Nanobody changes against an HD-GYP domain protein

A proline, the P of the family's GYP motif, sits in a loop beside several helices on the target, an HD-GYP domain-containing protein from Paenibacillaceae. Loop and helices together form the site for a nanobody binder. Structures and binding effects here are a prediction model's presumably reasonable guesses, and none is measured.

Target: MKDEWYLELLLQLLKKDATTYEHSLRVGKLCEIMAGHLNLDEKEAKHLIHGGYLHDIGKIHIPEDILKKDSTLTKEEWKMMQTHALLGSEMMCKYVSIDQEILEVIQFHHERWNGKGYPCGLSQNEIPKLARICGILDSFDSMVSIRPYCQSKTFAEAKEELVLCSGTQFDKEYVDIFIRWSASFEEVYLPQKIHK

Starting nanobody: EVQLVESGGGLVQPGGSLRLSCVGSGRGSIFSIMGWYRQAPGQEPEFLARIKIRKEAEYADSVKGRFTISRDLAKSTVYLQMDYLKPEDTAVYYCNAGYFLRKKEAWGQGTQVTVSS

The predicted pose of the binder on its target:
């Protein structure tokens, strides 16, 4: 991020749940790569990238015993968890300079192409483009990341799942672009070489 | 599909109290704003109160101090506690819910409140 004003909020997220913080950093990096492949102009790229870093910021307000639960959430706990999308956009809208397109990524990144998502149940092109893109990258990270108490998928398994859910959960156009350039996204998860 | 269902209406004497409830259900029942309106016969709907997801509340001047709005996020439920009821409060009370970044909203079918001696 070029601007550091998000840093305090991301540090609050780290204090709340390090796994969510690290997930958010990786999704922001995936969004940067996707912005390049889509040839987004500087402004739209910034919206996607900042939306990616901030997409889960509303989890600051989710009760810790729900956020960190290692078993199936009850119906009420699940409904509380889903509120992070609206909590995030509401808390961020109070910042004078935040663009609405960033708020839209935060609020709508869990909408599904088939209209079965949340918070609004938007479908297809009703879902903001950048939220449709962020949702794909968010799901990929969630599938392949090493997490306590969860078995992660291989890159091949995760790509297969994205294709399987194309046209239902995800916008096919952006899944196709992800698959075409998958090597560049997968590099986010490779060990960095250390120089001396 | 989103559905809002009101309950708790009825007949009450002047000076009495009622508590209205409205439960949201179905797909898209995660609301940024929930609120209450009322409509007496032959009149336009009147805004009463609304409450945001972080529980900031707003009231119409006509009910401030007598009505209290609250919500339960986990149950997608909004409540209206109505105290010191007057005959002028007689109306059909409607639950409303909506979203911050979209002009999409849902309405309940209403519950009758009658205040009479």
């Amino acid at each position: 991020m070029k601007d550091e004003w998000y840093l305090e909020l991301l540090l609050q997220l780290l204090k709340k749940d390090a796994t969510t913080y690290e997930h958010s950093l990786r999704v922001g990096k995936l969004c940067e790569i996707m912005a390049g492949h889509l040839n987004l102009d500087e402004k739209e790229a910034k919206h996607l990238i900042h939306g990616g870093y901030l997409h889960d910021i509303g989890k600051i307000h989710i009760p810790e015993d729900i956020l960190k639960k290692d078993s199936t959430l009850t119906k009420e706990e699940w409904k509380m968890m889903q509120t992070h999308a609206l909590l995030g956009s509401e808390m961020m809208c109070k910042y004078v300079s935040i663009d609405q397109e960033i708020l839209e990524v935060i609020q709508f990144h869990h909408e599904r192409w088939n209209g079965k998502g949340y918070p609004c149940g938007l479908s297809q092109n009703e879902i903001p483009k950048l939220a449709r893109i962020c949702g794909i990258l968010d799901s990929f990270d969630s599938m392949v990341s090493i997490r306590p108490y969860c078995q992660s998928k291989t890159f091949a398994e995760a790509k297969e799942e994205l294709v399987l859910c194309s046209g239902t959960q995800f916008d096919k156009e952006y899944v196709d672009i992800f698959i075409r350039w998958s090597a560049s996204f997968e590099e986010v998860y490779l060990p960095q070489k250390i120089h001396k | 599909e989103v559905q809002l269902v009101e309950s708790g209406g009825g007949l009450v004497q002047p000076g009495g109290s009622l508590r209205l409830s409205c439960v949201g259900s179905g797909r898209g029942s995660i609301f940024s704003i929930m609120g209450w309106y009322r409509q007496a016969p032959g009149q336009e709907p009147e805004f009463l109160a609304r409450i945001k997801i972080r529980k900031e509340a707003e009231y119409a001047d006509s009910v401030k101090g007598r009505f209290t709005i609250s919500r339960d996020l986990a149950k997608s439920t909004v409540y209206l506690q109505m105290d010191y009821l007057k005959p002028e409060d007689t109306a059909v009370y409607y639950c409303n819910a909506g979203y911050f970044l979209r002009k999409k909203e849902a309405w309940g079918q209403g519950t009758q409140v009658t205040v009479s001696s």

Numbering runs sequentially along each chain. Changes are always in the binder, and each mutant is compared with the parent, the best design so far.

The binder's L101, in CDR3, rests against target L103, E104, Q107 and F108. How does L101R look for binding? Poor: predicted binding deteriorates. Arginine only grazes target Q100 and L103, and the binder's R102 loses its salt bridge to E104. A charge probably suits this partly hydrophobic patch badly.

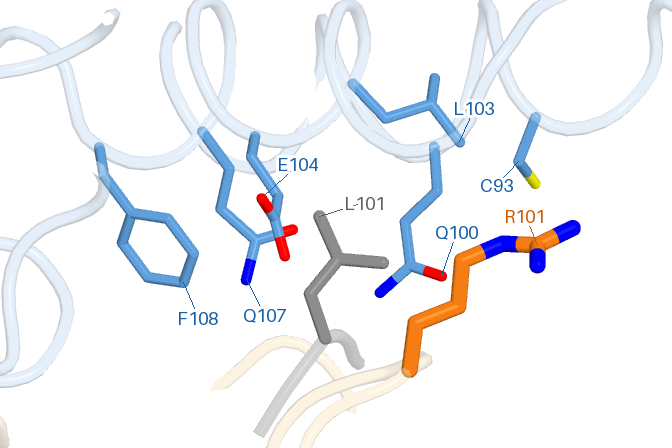
L101R near target L103, E104, Q107 and F108, with the old side chain gray, the new one orange and target residues blue. The close-ups each come from a single predicted structure, whose polar contacts are dashed; only those that persist from model to model count as bonds in the text.

Y99, also in CDR3, lies against C120 in the target's loop. How would Y99T change the interaction? It is predicted to weaken it. Threonine still reaches C120, but binder R54, R102 and K104 each lose a polar contact, so the ring may help position its surroundings.

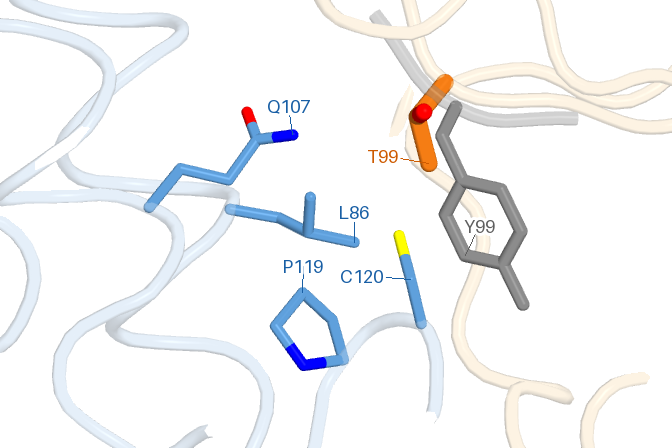
Y99T with target P119 and C120.

E56, in CDR2, forms a salt bridge with target K94 but lies near the like-charged E90. Does E56L make a weaker binder? Not weaker, just about equivalent in the model. Leucine finds no steady partner, and losing an attraction and a repulsion together may even out.

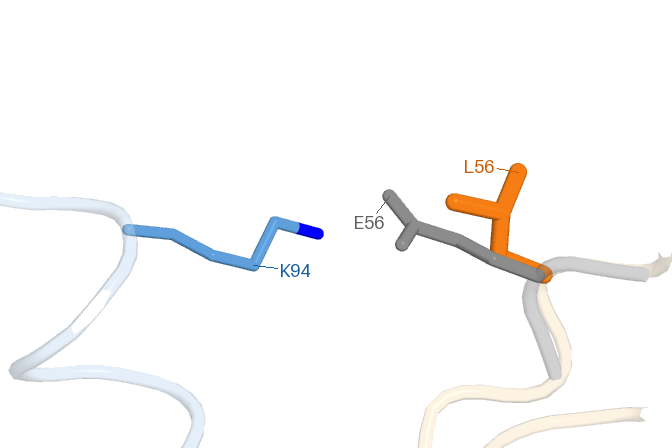
E56L with target K94.

I30, in CDR1, touches target K79, Q82, T83, L86 and P119, while F100, in CDR3, touches C93 and L103. Is I30L+F100N worth it? Probably, yes: a gain in binding is predicted, and this becomes the parent. L30 keeps those contacts except K79, and N100 trades hydrophobic packing for a hydrogen bond to target Q107. That bond may help, but neither change is tested alone.

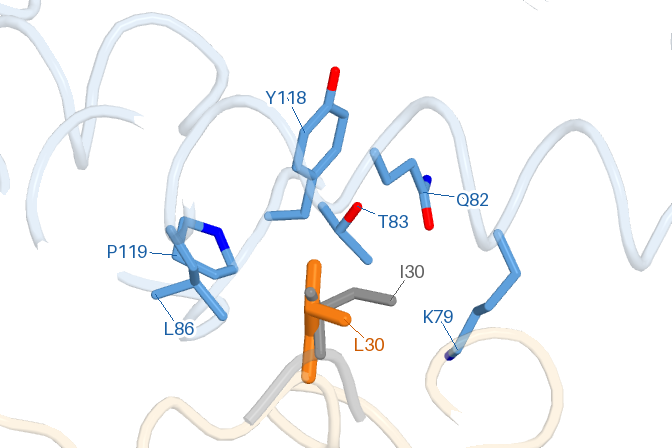
I30L with target Q82, T83, L86 and P119.

I53, in CDR2, meets target T83, L86, L87 and E90, and L101 sits by L103 and F108. Would I53Y+L101Q lose grip on the target? Yes, its predicted grip loosens greatly. The model cannot place this mutant reliably. Crowding at 53 or lost hydrophobic packing at 101 could be responsible.

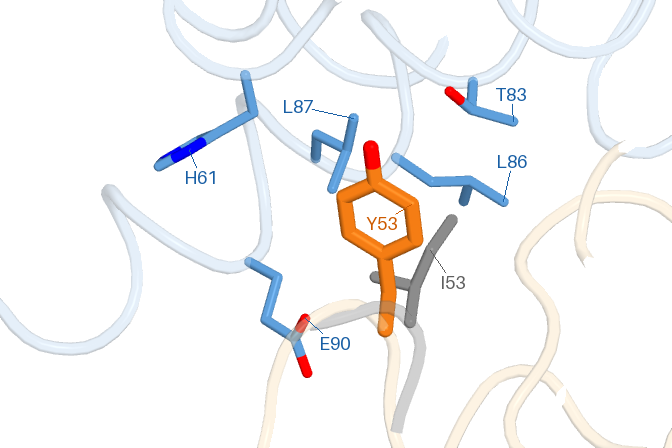
I53Y, laid onto the parent's pose, with target T83, L86, L87 and E90.

R27, in CDR1, leans on target K116, another positive residue. How does R27S look? Unremarkable, with computed binding about unchanged. Serine hydrogen-bonds to the target's G115 backbone, and binder S29 regains a bond to K79. Swapping packing for these bonds apparently brings no net benefit, and the parent stays.

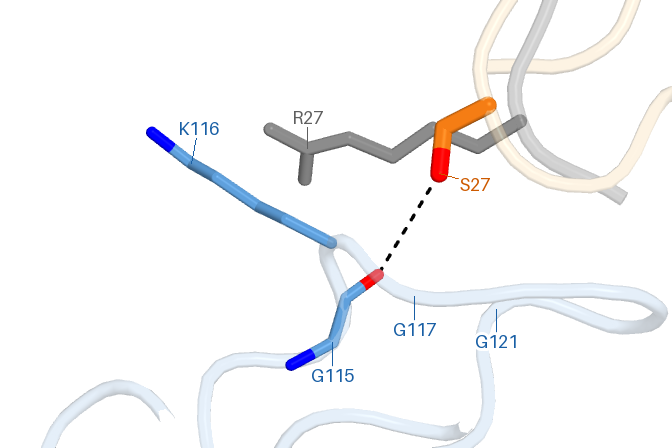
R27S with target G115 and K116.

Y99 still contacts target C120. How would Y99W change the interaction? By prediction, it likely wouldn't. Tryptophan also lies against C120, suggesting that one aromatic ring can stand in for another.

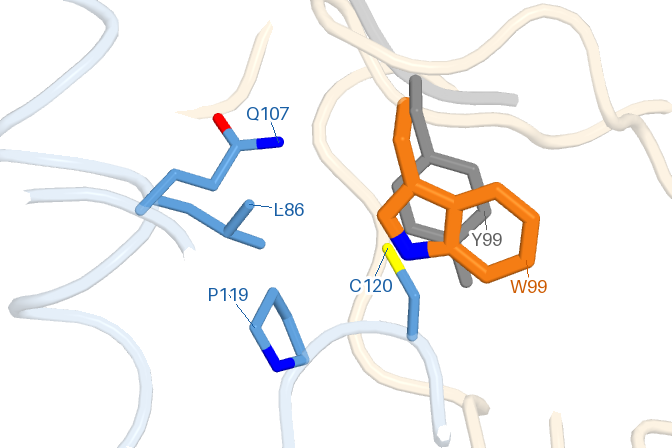
Y99W with target P119 and C120.

I53 sits against target T83, L86, L87 and E90. Does I53V make a weaker binder? It is predicted to be stronger, in fact, and becomes the parent. Valine gives up T83, keeps the rest and adds a hydrogen bond from its backbone to E90. The shorter side chain may let CDR2 settle closer to the helix.

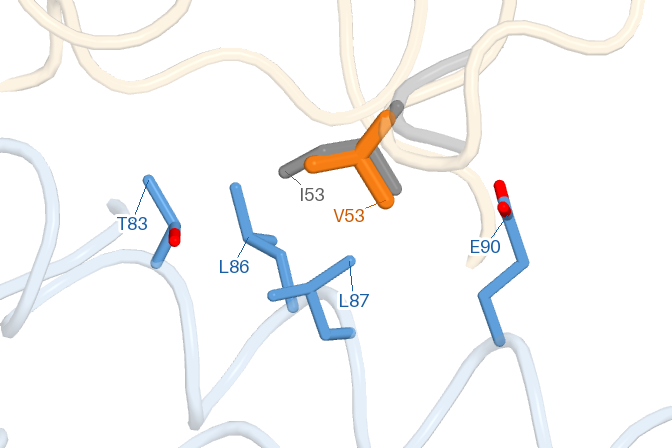
I53V with target T83, L86, L87 and E90.

L101 covers target L103, E104, Q107 and F108. Is L101W worth making? Probably not, as binding is predicted to fall. Tryptophan reaches target S89 and Q100 but leaves F108. Despite new hydrogen bonds nearby, binder Y99 loses P119 and framework L73 loses M80, so the bulk may unseat other parts of the binder.

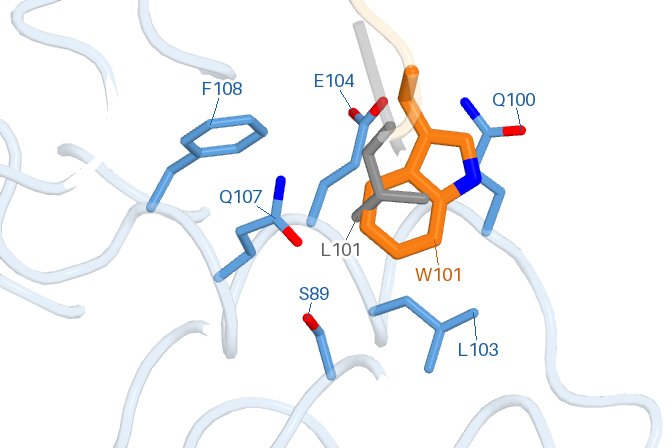
L101W with target S89, Q100, L103 and F108.

V53 touches target L86, L87 and E90. Its neighbor R54 touches H61, E90 and M91, hydrogen-bonding to the first two, and lies near the positive K94. Would V53D+R54F lose grip? Yes, the modelled grip loosens drastically, and no trustworthy pose emerges. Aspartate beside the target's leucines and E90 is a plausible cause, though phenylalanine may contribute.

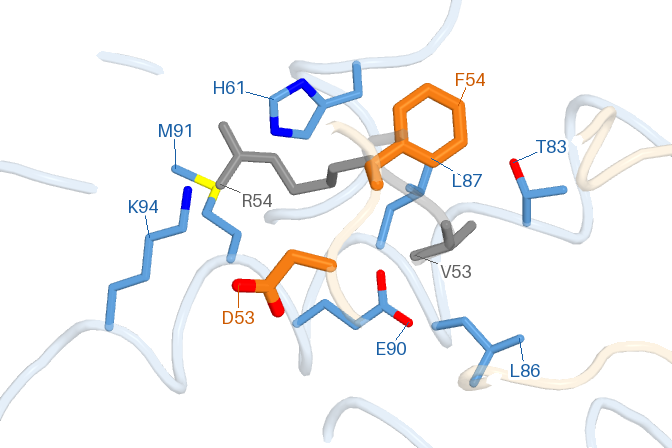
V53D+R54F with target H61, L86, L87, E90 and M91.

In the current parent, Y99 contacts target P119 and C120 and hydrogen-bonds to the P119 backbone. How does Y99W look here? Unremarkable again, with predicted binding much the same. Tryptophan keeps only C120, while binder R102 gains a bond to the target's E126 backbone, which may compensate. Tyrosine stays.

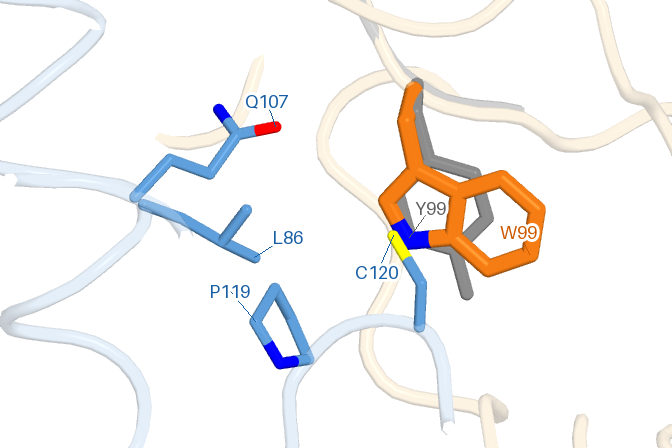
Y99W with target L86, Q107, P119 and C120.

L30 nestles among target Q82, T83, L86, Y118 and P119. How would L30K change the interaction? It is predicted to weaken it severely. Lysine makes no lasting contact, the binder shifts, and framework residues 73 to 75 come away from target M80 and E76. This niche between helix and loop probably needs a hydrophobic occupant.

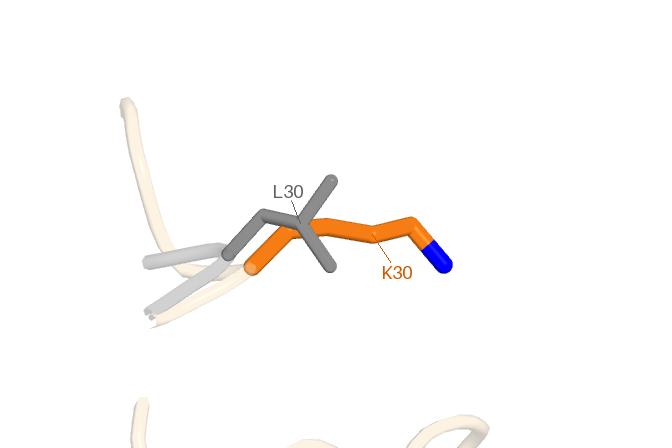
L30K, with the parent laid onto the mutant's pose and no target residue near enough to draw.

Y99 lies along target P119 and C120. Does Y99L make a weaker binder? Yes, a far weaker one by prediction. Leucine merely brushes target L86, and binder K104 loses its bond to the C120 backbone. Hydrophobicity alone seems insufficient here.

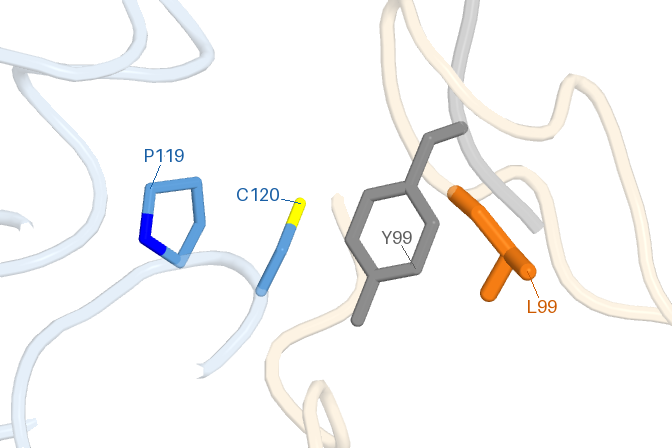
Y99L with target P119 and C120.

Y99 offers target P119 both a ring and a hydrogen bond. Is Y99R worth it? Probably not: a large fall in binding is predicted. Arginine settles on nothing, and although other contacts form, binder N100 loses its bond to Q107. A flexible, charged side chain appears a poor substitute for the ring.

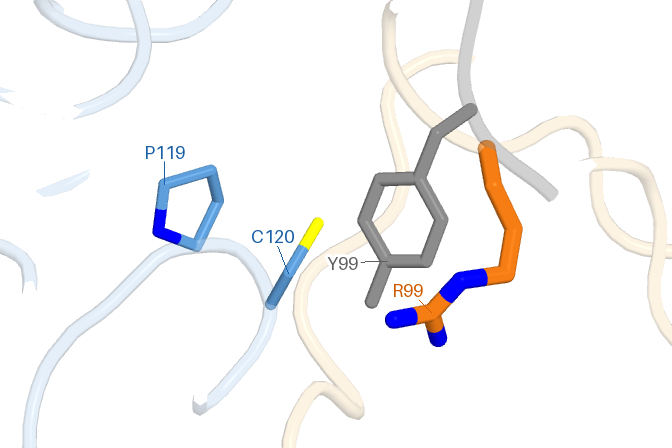
Y99R with target P119 and C120.

R54 hydrogen-bonds to target H61 and touches E90 and M91, with K94 nearby. Would R54L lose grip? No, its predicted grip tightens, and it becomes the parent. Leucine gives up the H61 hydrogen bond but keeps the packing and the backbone bond to E90, and adds target L87. Extra hydrophobic contact and relief from K94's like charge probably both help.

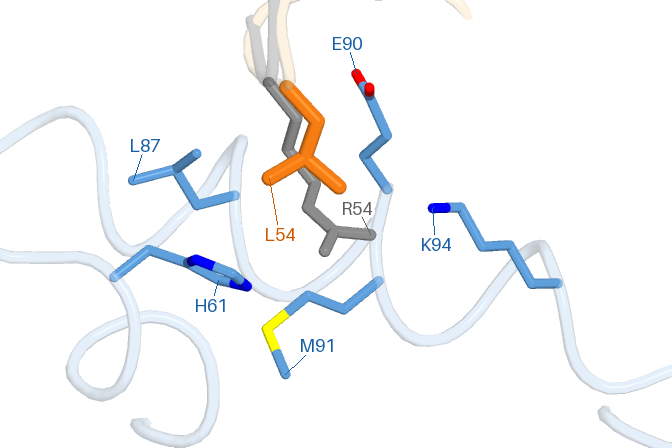
R54L with target H61, L87, E90, M91 and K94.

G28, in CDR1, skims target P119, C120 and G121, while Y99 holds P119 and C120. How does G28F+Y99M look? Poor, with computed binding deteriorating. F28 meets C120 and G121, and M99 keeps tyrosine's packing without its hydrogen bond, but binder L30 loses T83 and L86. Either change could be the cause.

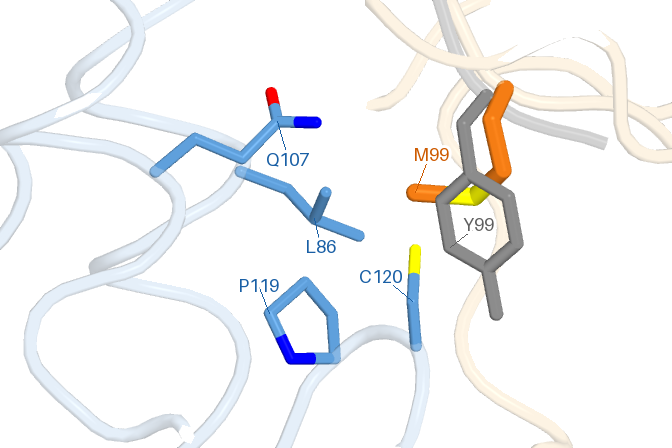
Y99M with target L86, P119 and C120.

L101 remains against target L103, E104, Q107 and F108. How would L101D change the interaction? It is expected to weaken it greatly. Aspartate has no stable contact, and binder L73, Y99 and N100 each lose one. A negative charge is probably unwelcome beside E104 and the hydrophobic residues around it.

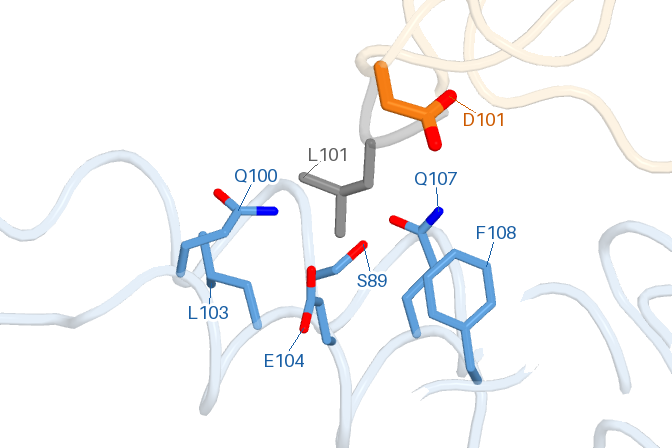
L101D with target L103, E104, Q107 and F108.

The best design overall is I30L+I53V+R54L+F100N. It has a confidently modelled interface and is predicted to bind far better than the starting nanobody.

Final nanobody: EVQLVESGGGLVQPGGSLRLSCVGSGRGSLFSIMGWYRQAPGQEPEFLARIKVLKEAEYADSVKGRFTISRDLAKSTVYLQMDYLKPEDTAVYYCNAGYNLRKKEAWGQGTQVTVSS

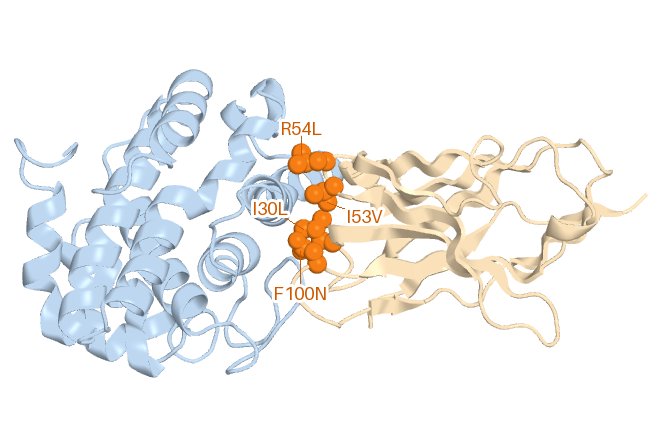
The final complex, with the target pale blue, the binder pale orange and side chains that differ from the start as orange spheres.

For this target, the predictions favor modest aliphatic side chains against the helices: leucine at binder position 30 between L86 and P119, valine at 53 on L86 and L87, leucine at 54 by L87 and M91, and leucine at 101 on L103 and F108. The backbone at 53 and 54 bonds to target E90. Position 99 does best with an aromatic ring, tyrosine or tryptophan, against C120.

Polar support comes from binder N100 to target Q107, R102 to E104 and K104 to the C120 backbone, though none is tested in isolation. Positions 27 and 56 each tolerate the one change tried. The predictions argue against lysine at 30, charge or extra bulk at 101 and non-aromatic residues at 99, and, less certainly, against a large or acidic residue at 53.